Shaping a nanobody against a bacterial YdhG-like protein

A tyrosine on a loop of the target is the landmark of this site, touched by all three binding loops (CDRs) of the starting nanobody. The target is a bacterial YdhG-like domain-containing protein, or possibly one domain of it. Every structure and binding effect described here is inferred by computation, and none is measured.

The target sequence is MPSKNTPPATVDEYIAQLPENVQQIMTKIRAVIKEAAPMAEEKISYGMAGYYLNGGLIWFGGYKKHIGIYPRTAGMVALKEVTAYKGTKGSVHFPLDEPMPYDLIRKIVETRVAENTKT

The starting nanobody is QVQLVESVGGLVQPGDSLRLSCAASGPTDNIASTAWFRQVPGKEREFVSHIFFDGSTDYADSVEGRFTISRDSAKRTVYLQMNTLAPEDTAAYYCAAAYRVVEDFGEPENYESWGQGTLVTVSS

Computed backbone of the complex, before any changes:
Amino acid sequence: MPSKNTPPATVDEYIAQLPENVQQIMTKIRAVIKEAAPMAEEKISYGMAGYYLNGGLIWFGGYKKHIGIYPRTAGMVALKEVTAYKGTKGSVHFPLDEPMPYDLIRKIVETRVAENTKT
Amino acid sequence: QVQLVESVGGLVQPGDSLRLSCAASGPTDNIASTAWFRQVPGKEREFVSHIFFDGSTDYADSVEGRFTISRDSAKRTVYLQMNTLAPEDTAAYYCAAAYRVVEDFGEPENYESWGQGTLVTVSS
Repeated sequence: MPSKNTPPATVDEYIAQLPENVQQIMTKIRAVIKEAAPMAEEKISYGMAGYYLNGGLIWFGGYKKHIGIYPRTAGMVALKEVTAYKGTKGSVHFPLDEPMPYDLIRKIVETRVAENTKT
Repeated sequence: QVQLVESVGGLVQPGDSLRLSCAASGPTDNIASTAWFRQVPGKEREFVSHIFFDGSTDYADSVEGRFTISRDSAKRTVYLQMNTLAPEDTAAYYCAAAYRVVEDFGEPENYESWGQGTLVTVSS
């Protein structure tokens, strides 16, 4: 977990501030996003890893017990697998003490890319 | 850096409604969360409600169902609609902004910018 509101300047720095096991998970999620959205701009936004493609695409952060993925859209909840996970009204939470569903995360990113590239 | 200005509160009767606004100026695009807190003299600030950058909201148990937080992004303003007001809602109300997403959104120390506060009095 990030400590003491230290503001990382890059996603590399953000991930490096997290516990080692979380770093490995975050690095894999980052790779999934880059594969599914190779044209997206990566930067720190809202204190976490942010991706932009025709506006905000996806944000993800490592927390004490879960990975949070933002935003939660109608397109995402149409992926039935997403409904198996808790979250806030604006996020989906993937518990750190369960296998991380990288294939579902890829589908989420693909859905967001489709939403942001439709006219 | 963001400056927050609350609307004028007021004196109301039990059961009345009142709407507060929080107008933001400055670099508002960086706001991750806008929240309302309230404080009775001699007590700590108490979380009321917040709205995240993605539009999601949370409420303290004591106000859920009676209060509604909303945002007009074009006006850079967040509102707190307070219905069915009771004497226990009497407090100074503050809006606050955080520039990063945090899980502990009920803790005042996680907010970087604060309004001056506005008094809401519900007669007993």

Numbering runs sequentially along each chain, with no antibody scheme. The landmark is target Y46. Binder A32 rests against it, V101 shares a backbone hydrogen bond with it, and F53 lies against it and target M48, W59 and Y70. Each step makes one or two replacements in the running best, initially this starting design.

Would you keep Y to G at position 99, in CDR3, or drop it? Drop it; predicted binding suffers. Either residue only grazes target Y46 and G47, while binder F52 gains contact with target T88 and binder E103 a hydrogen bond to target Y70. These gains leave the decline unexplained.

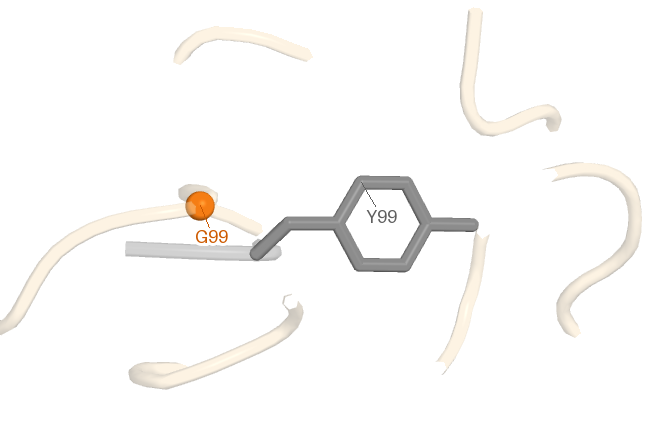
Y to G at position 99, with no target residue near enough to draw; close-ups show old side chains in gray, new ones in orange and target residues in blue. These views use one predicted model apiece and draw its polar contacts as dashes; the description keeps to bonds found in a majority of the models.

With D to K at position 54, in CDR2, would the nanobody lose grip? Yes, its modelled grip would loosen. The aspartate touches target G90, whereas the longer lysine reaches W59 and P71. Meanwhile binder F53 loses target Y70, an aromatic contact that may be worth more than the lysine adds.

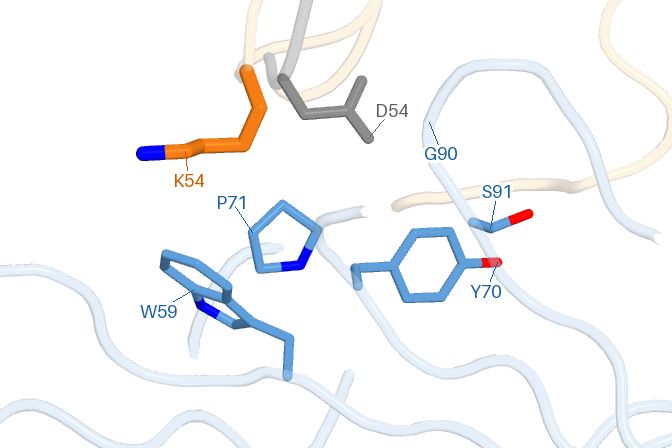
D to K at position 54, with target W59, Y70, P71 and G90.

Given R to M at position 100, in CDR3, does the nanobody hold on as well as before? No, it is predicted to hold less well. Arginine only skims target Y46 and G47, and methionine settles against G47. Closer contact does not account for a loss, but removing the positive charge might.

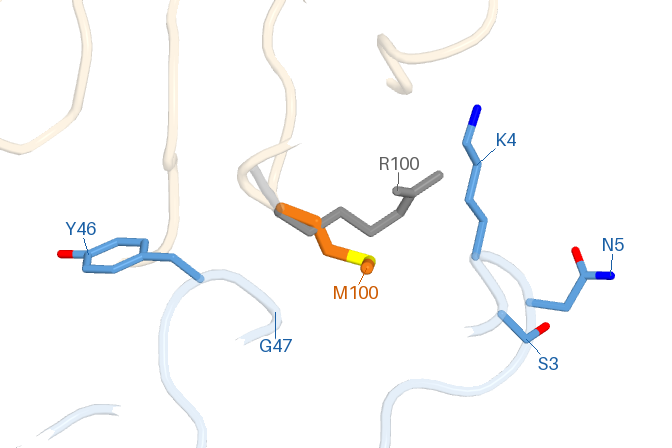
R to M at position 100, with target K4, N5, Y46 and G47.

Is binding preserved with R to Y at position 100? No, computed binding is reduced. The light touch on target Y46 and G47 gives way to a complex too uncertain to interpret. Neither uncharged replacement matches arginine, so the starting design remains the running best.

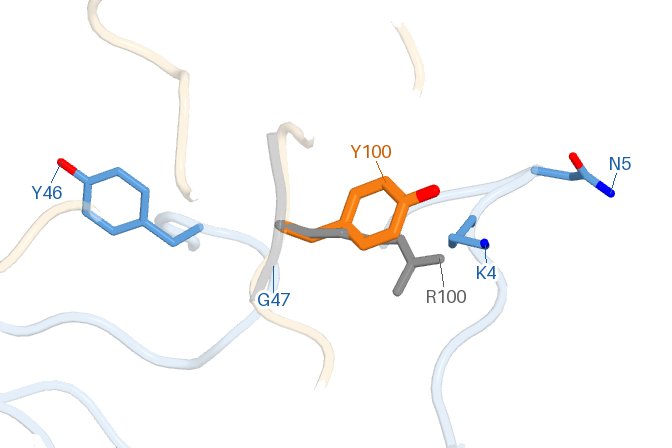
R to Y at position 100, with target K4, N5, Y46 and G47.

Would you keep D to W at position 29 together with A to Y at position 32, both in CDR1? Drop them; predicted binding suffers badly. Beforehand, D29 brushes target Y46 and A32 sits against it; afterwards, the nanobody cannot be placed reliably. Two large rings may crowd that tyrosine, though neither can be blamed alone.

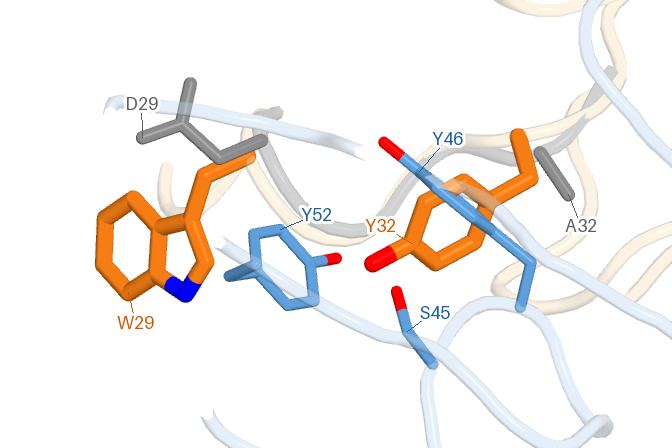
D to W at position 29 and A to Y at position 32, overlaid on the earlier pose, with target S45, Y46 and Y52.

Would S to H at position 56, in CDR2, cost the nanobody grip? No, its expected grip stays about the same. Serine leans on target K89, while histidine only grazes K89 and G90, suggesting that this contact matters little. The serine stays.

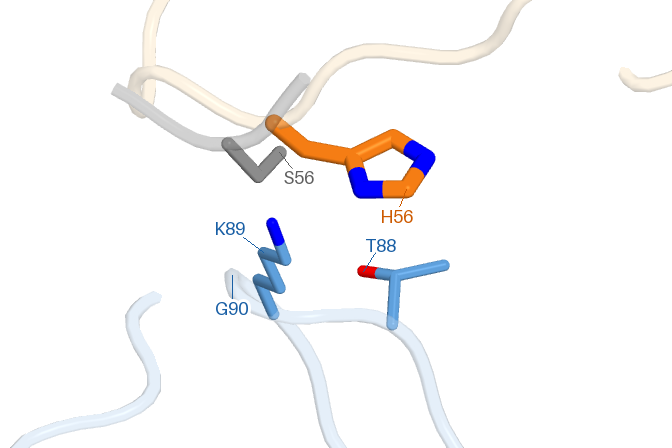
S to H at position 56, with target T88, K89 and G90.

With Y to G at position 99 and V to P at position 101, both in CDR3, does the nanobody hold on as well? Yes, and even better, by prediction. G99 still only skims target Y46 and G47. Proline gives up valine's backbone hydrogen bond to target Y46, but keeps M48, adds Y70 and hydrogen-bonds through its backbone to Y63. Binder F52 gains target Y70 and G90, and binder E103 bonds to Y70.

The glycine alone was unfavorable, so the proline probably drives the gain, by itself or with the glycine; its ring may fix the loop in a shape that suits this aromatic surface. Both replacements enter the running best.

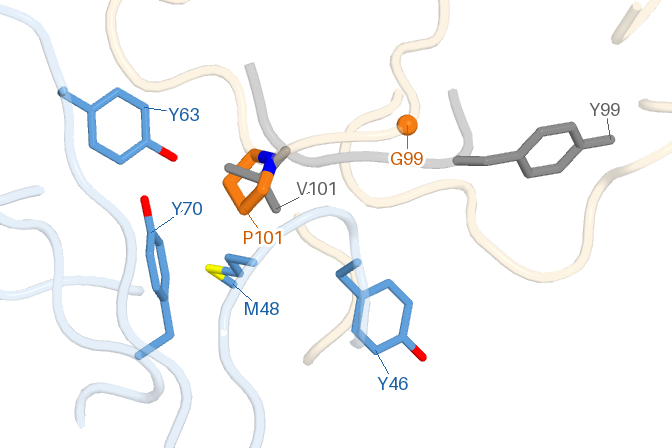
Y to G at position 99 and V to P at position 101, with target Y46, M48, Y63 and Y70.

Is binding preserved with P to V at position 101 and F to L at position 105, also in CDR3? No, computed binding falls sharply. In the running best, P101 meets target M48, Y63 and Y70, and F105 covers T88. The variant has no dependable placement, and the two effects cannot be separated.

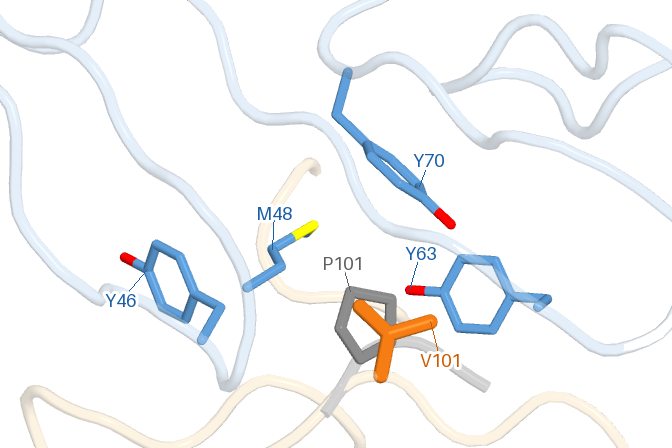
P to V at position 101, with target Y46, M48, Y63 and Y70.

Would you keep P to W at position 101? Drop it; predicted binding suffers greatly. Proline's fit against target M48 and Y70 yields to an unresolved arrangement. Tryptophan is much bulkier and frees the backbone, and either could upset the loop.

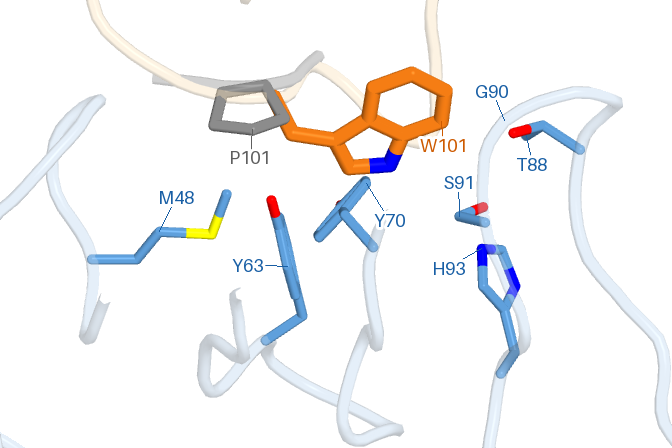
P to W at position 101, overlaid on the earlier pose, with target M48, Y63 and Y70.

Would F to T at position 105 weaken the grip? Yes, the modelled grip would loosen a great deal. Phenylalanine rests on target T88, but threonine finds no lasting partner, and binder E103 loses its hydrogen bond to target S91. The large ring may both cover T88 and brace CDR3.

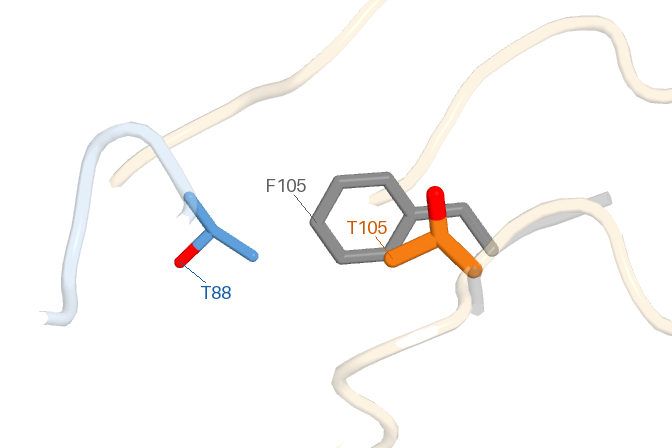
F to T at position 105, with target T88.

After F to P at position 52, in CDR2, does the nanobody hold on as well? No, it is expected to hold less well. Phenylalanine lies against target Y70 and G90, and proline keeps neither. Binder D54 picks up G90, but E103 loses its bond to target S91 and F105 leaves T88, so the ring seems to support contacts beyond its own.

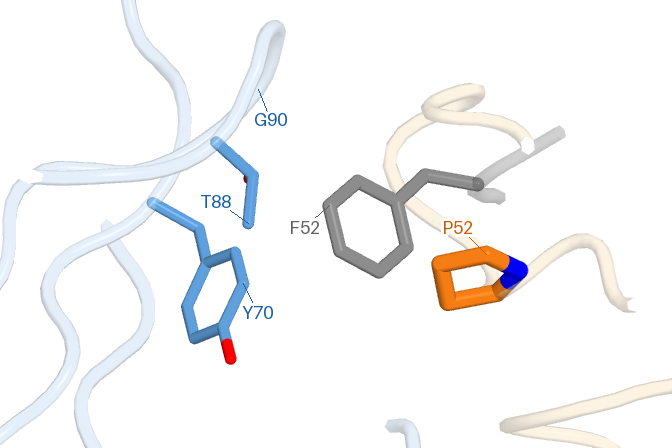
F to P at position 52, with target Y70, T88 and G90.

Is binding preserved with I to L at position 31, in CDR1? Yes, predicted binding is essentially preserved. These similar hydrophobic side chains both make only glancing contact with target Y46. The running best retains isoleucine.

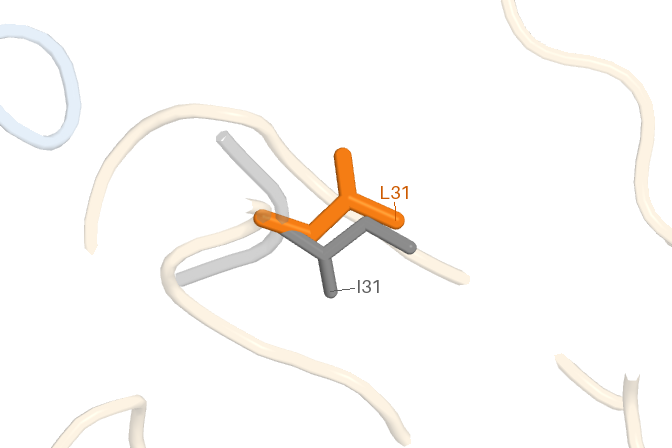
I to L at position 31, with no target residue near enough to draw.

Would you keep D to K at position 54, now that G99 and P101 are present? Keep it; computed binding improves. Aspartate here touches target P71, and lysine adds W59, whose ring suits its long hydrocarbon stem. Binder G99 also gains a backbone hydrogen bond with target G47. This time F53 does not lose target Y70, which may explain why the same replacement fares differently. K54 joins the running best.

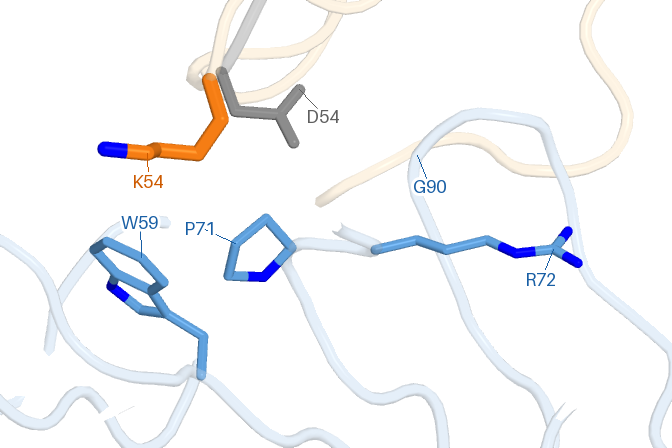
D to K at position 54, with target W59, P71, R72 and G90.

With D to F at position 29, would the nanobody lose grip? Yes, its predicted grip would loosen. Aspartate brushes target Y46, whereas phenylalanine makes no consistent contact, and binder E103 loses a hydrogen bond to target H66. The ring apparently adds hydrophobic bulk with no partner.

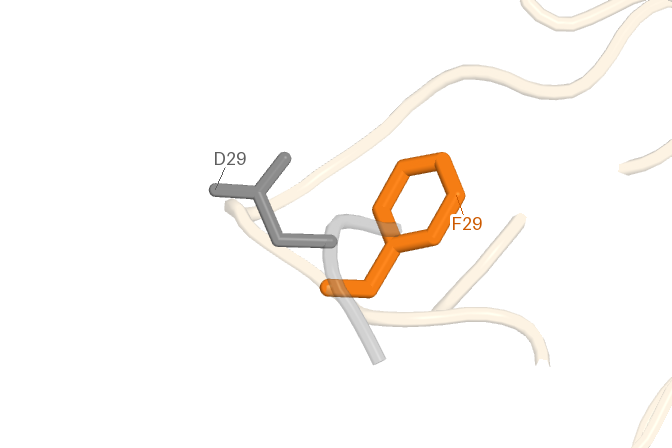
D to F at position 29, with no target residue near enough to draw.

Given E to D at position 103, in CDR3, does the nanobody hold on as well? Yes, and better still in the model. Glutamate touches target Y63, Y70 and H93 and hydrogen-bonds to H66, Y70, S91 and H93; aspartate simply rests against Y63 and H66. Fewer contacts do not explain a gain, though the shorter acid may cost less to immobilize and strip of water. D103 is carried forward.

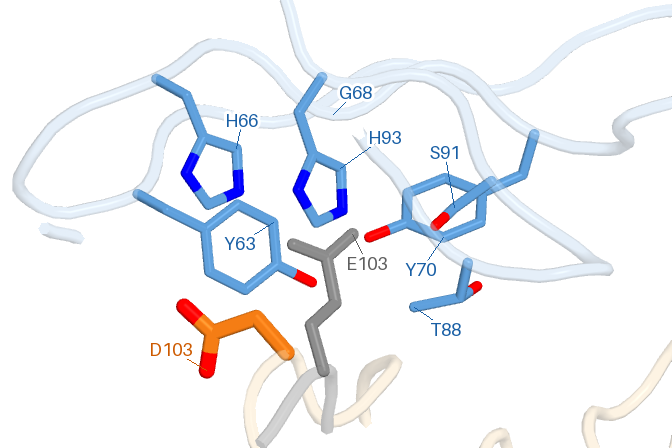
E to D at position 103, with target Y63, H66, Y70, S91 and H93.

Is binding preserved with P to K at position 101? No, predicted binding is greatly reduced. With proline gone from target M48, Y63 and Y70, no trustworthy complex emerges. Like tryptophan, lysine is larger and leaves the backbone freer, which again points to a need for compactness and rigidity.

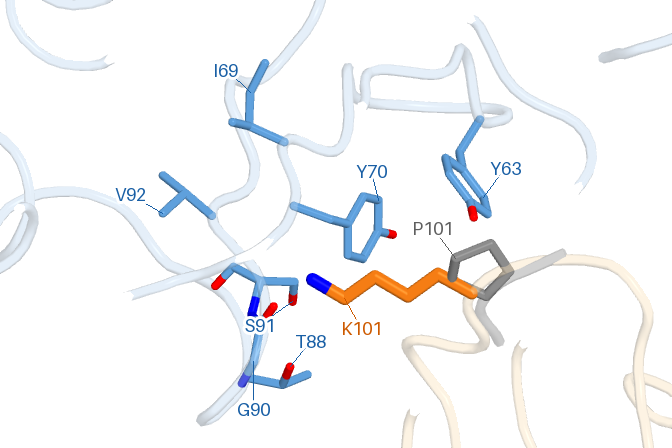
P to K at position 101, overlaid on the earlier pose, with target Y63, Y70 and S91.

Would you keep F to I at position 52 with D to E at position 103? Drop them; expected binding suffers severely. F52 normally meets target Y70 and G90, and D103 meets Y63 and H66, but the variant's position is uncertain. Glutamate was compatible with a defined complex earlier, which casts suspicion on losing the ring, although the isoleucine is not tested alone.

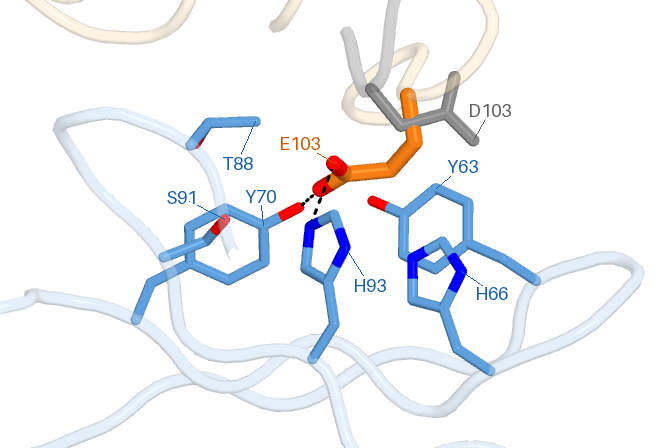
D to E at position 103, with target Y63, H66, Y70 and H93.

Would G to Y at position 99 with D to E at position 103 cost grip? Yes, the computed grip would loosen. Tyrosine only grazes target Y46 and G47, without glycine's backbone bond to G47. Glutamate regains hydrogen bonds to target Y70, S91 and H93, but it already trails aspartate on its own, so the tyrosine's share is unclear. Neither replacement is kept.

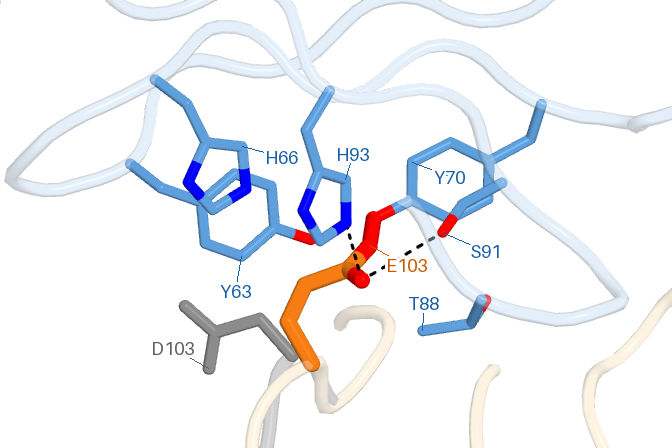
D to E at position 103, with target Y63, H66, Y70, S91 and H93.

The best design overall carries K54, G99, P101 and D103. It is predicted to bind far better than the start, with a confidently modelled interface.

Its sequence is QVQLVESVGGLVQPGDSLRLSCAASGPTDNIASTAWFRQVPGKEREFVSHIFFKGSTDYADSVEGRFTISRDSAKRTVYLQMNTLAPEDTAAYYCAAAGRPVDDFGEPENYESWGQGTLVTVSS

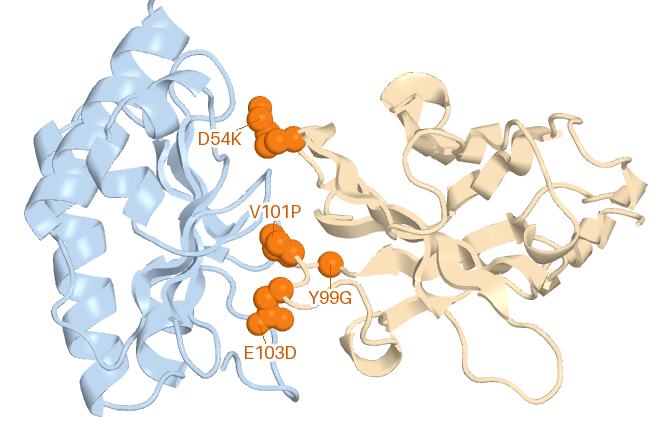
The whole final complex, with the target pale blue, the binder pale orange and side chains that differ from the start as orange spheres.

For this target, the predictions favor rings against the patch formed by M48, W59 and Y70: binder F52, a compact P101, and F53, which is never varied. They also favor phenylalanine at binder position 105 over target T88, the shorter acid at 103 beside target Y63 and H66, and arginine at 100, which ends up against target P2. Once G99 and P101 are in place, lysine at 54 suits target W59 and P71, and G99 bonds to the backbone of target G47. Binder N30 and A32 hold target Y46, and framework E64 forms a salt bridge with target K89, though none is tested singly.

The predictions argue against large side chains at binder position 101, removing the rings at 52 or 105, and adding aromatic bulk to CDR1, while the replacements tried at 31 and 56 make little difference. More hydrogen bonds need not mean better predicted binding, and a replacement's value can depend on the residues around it.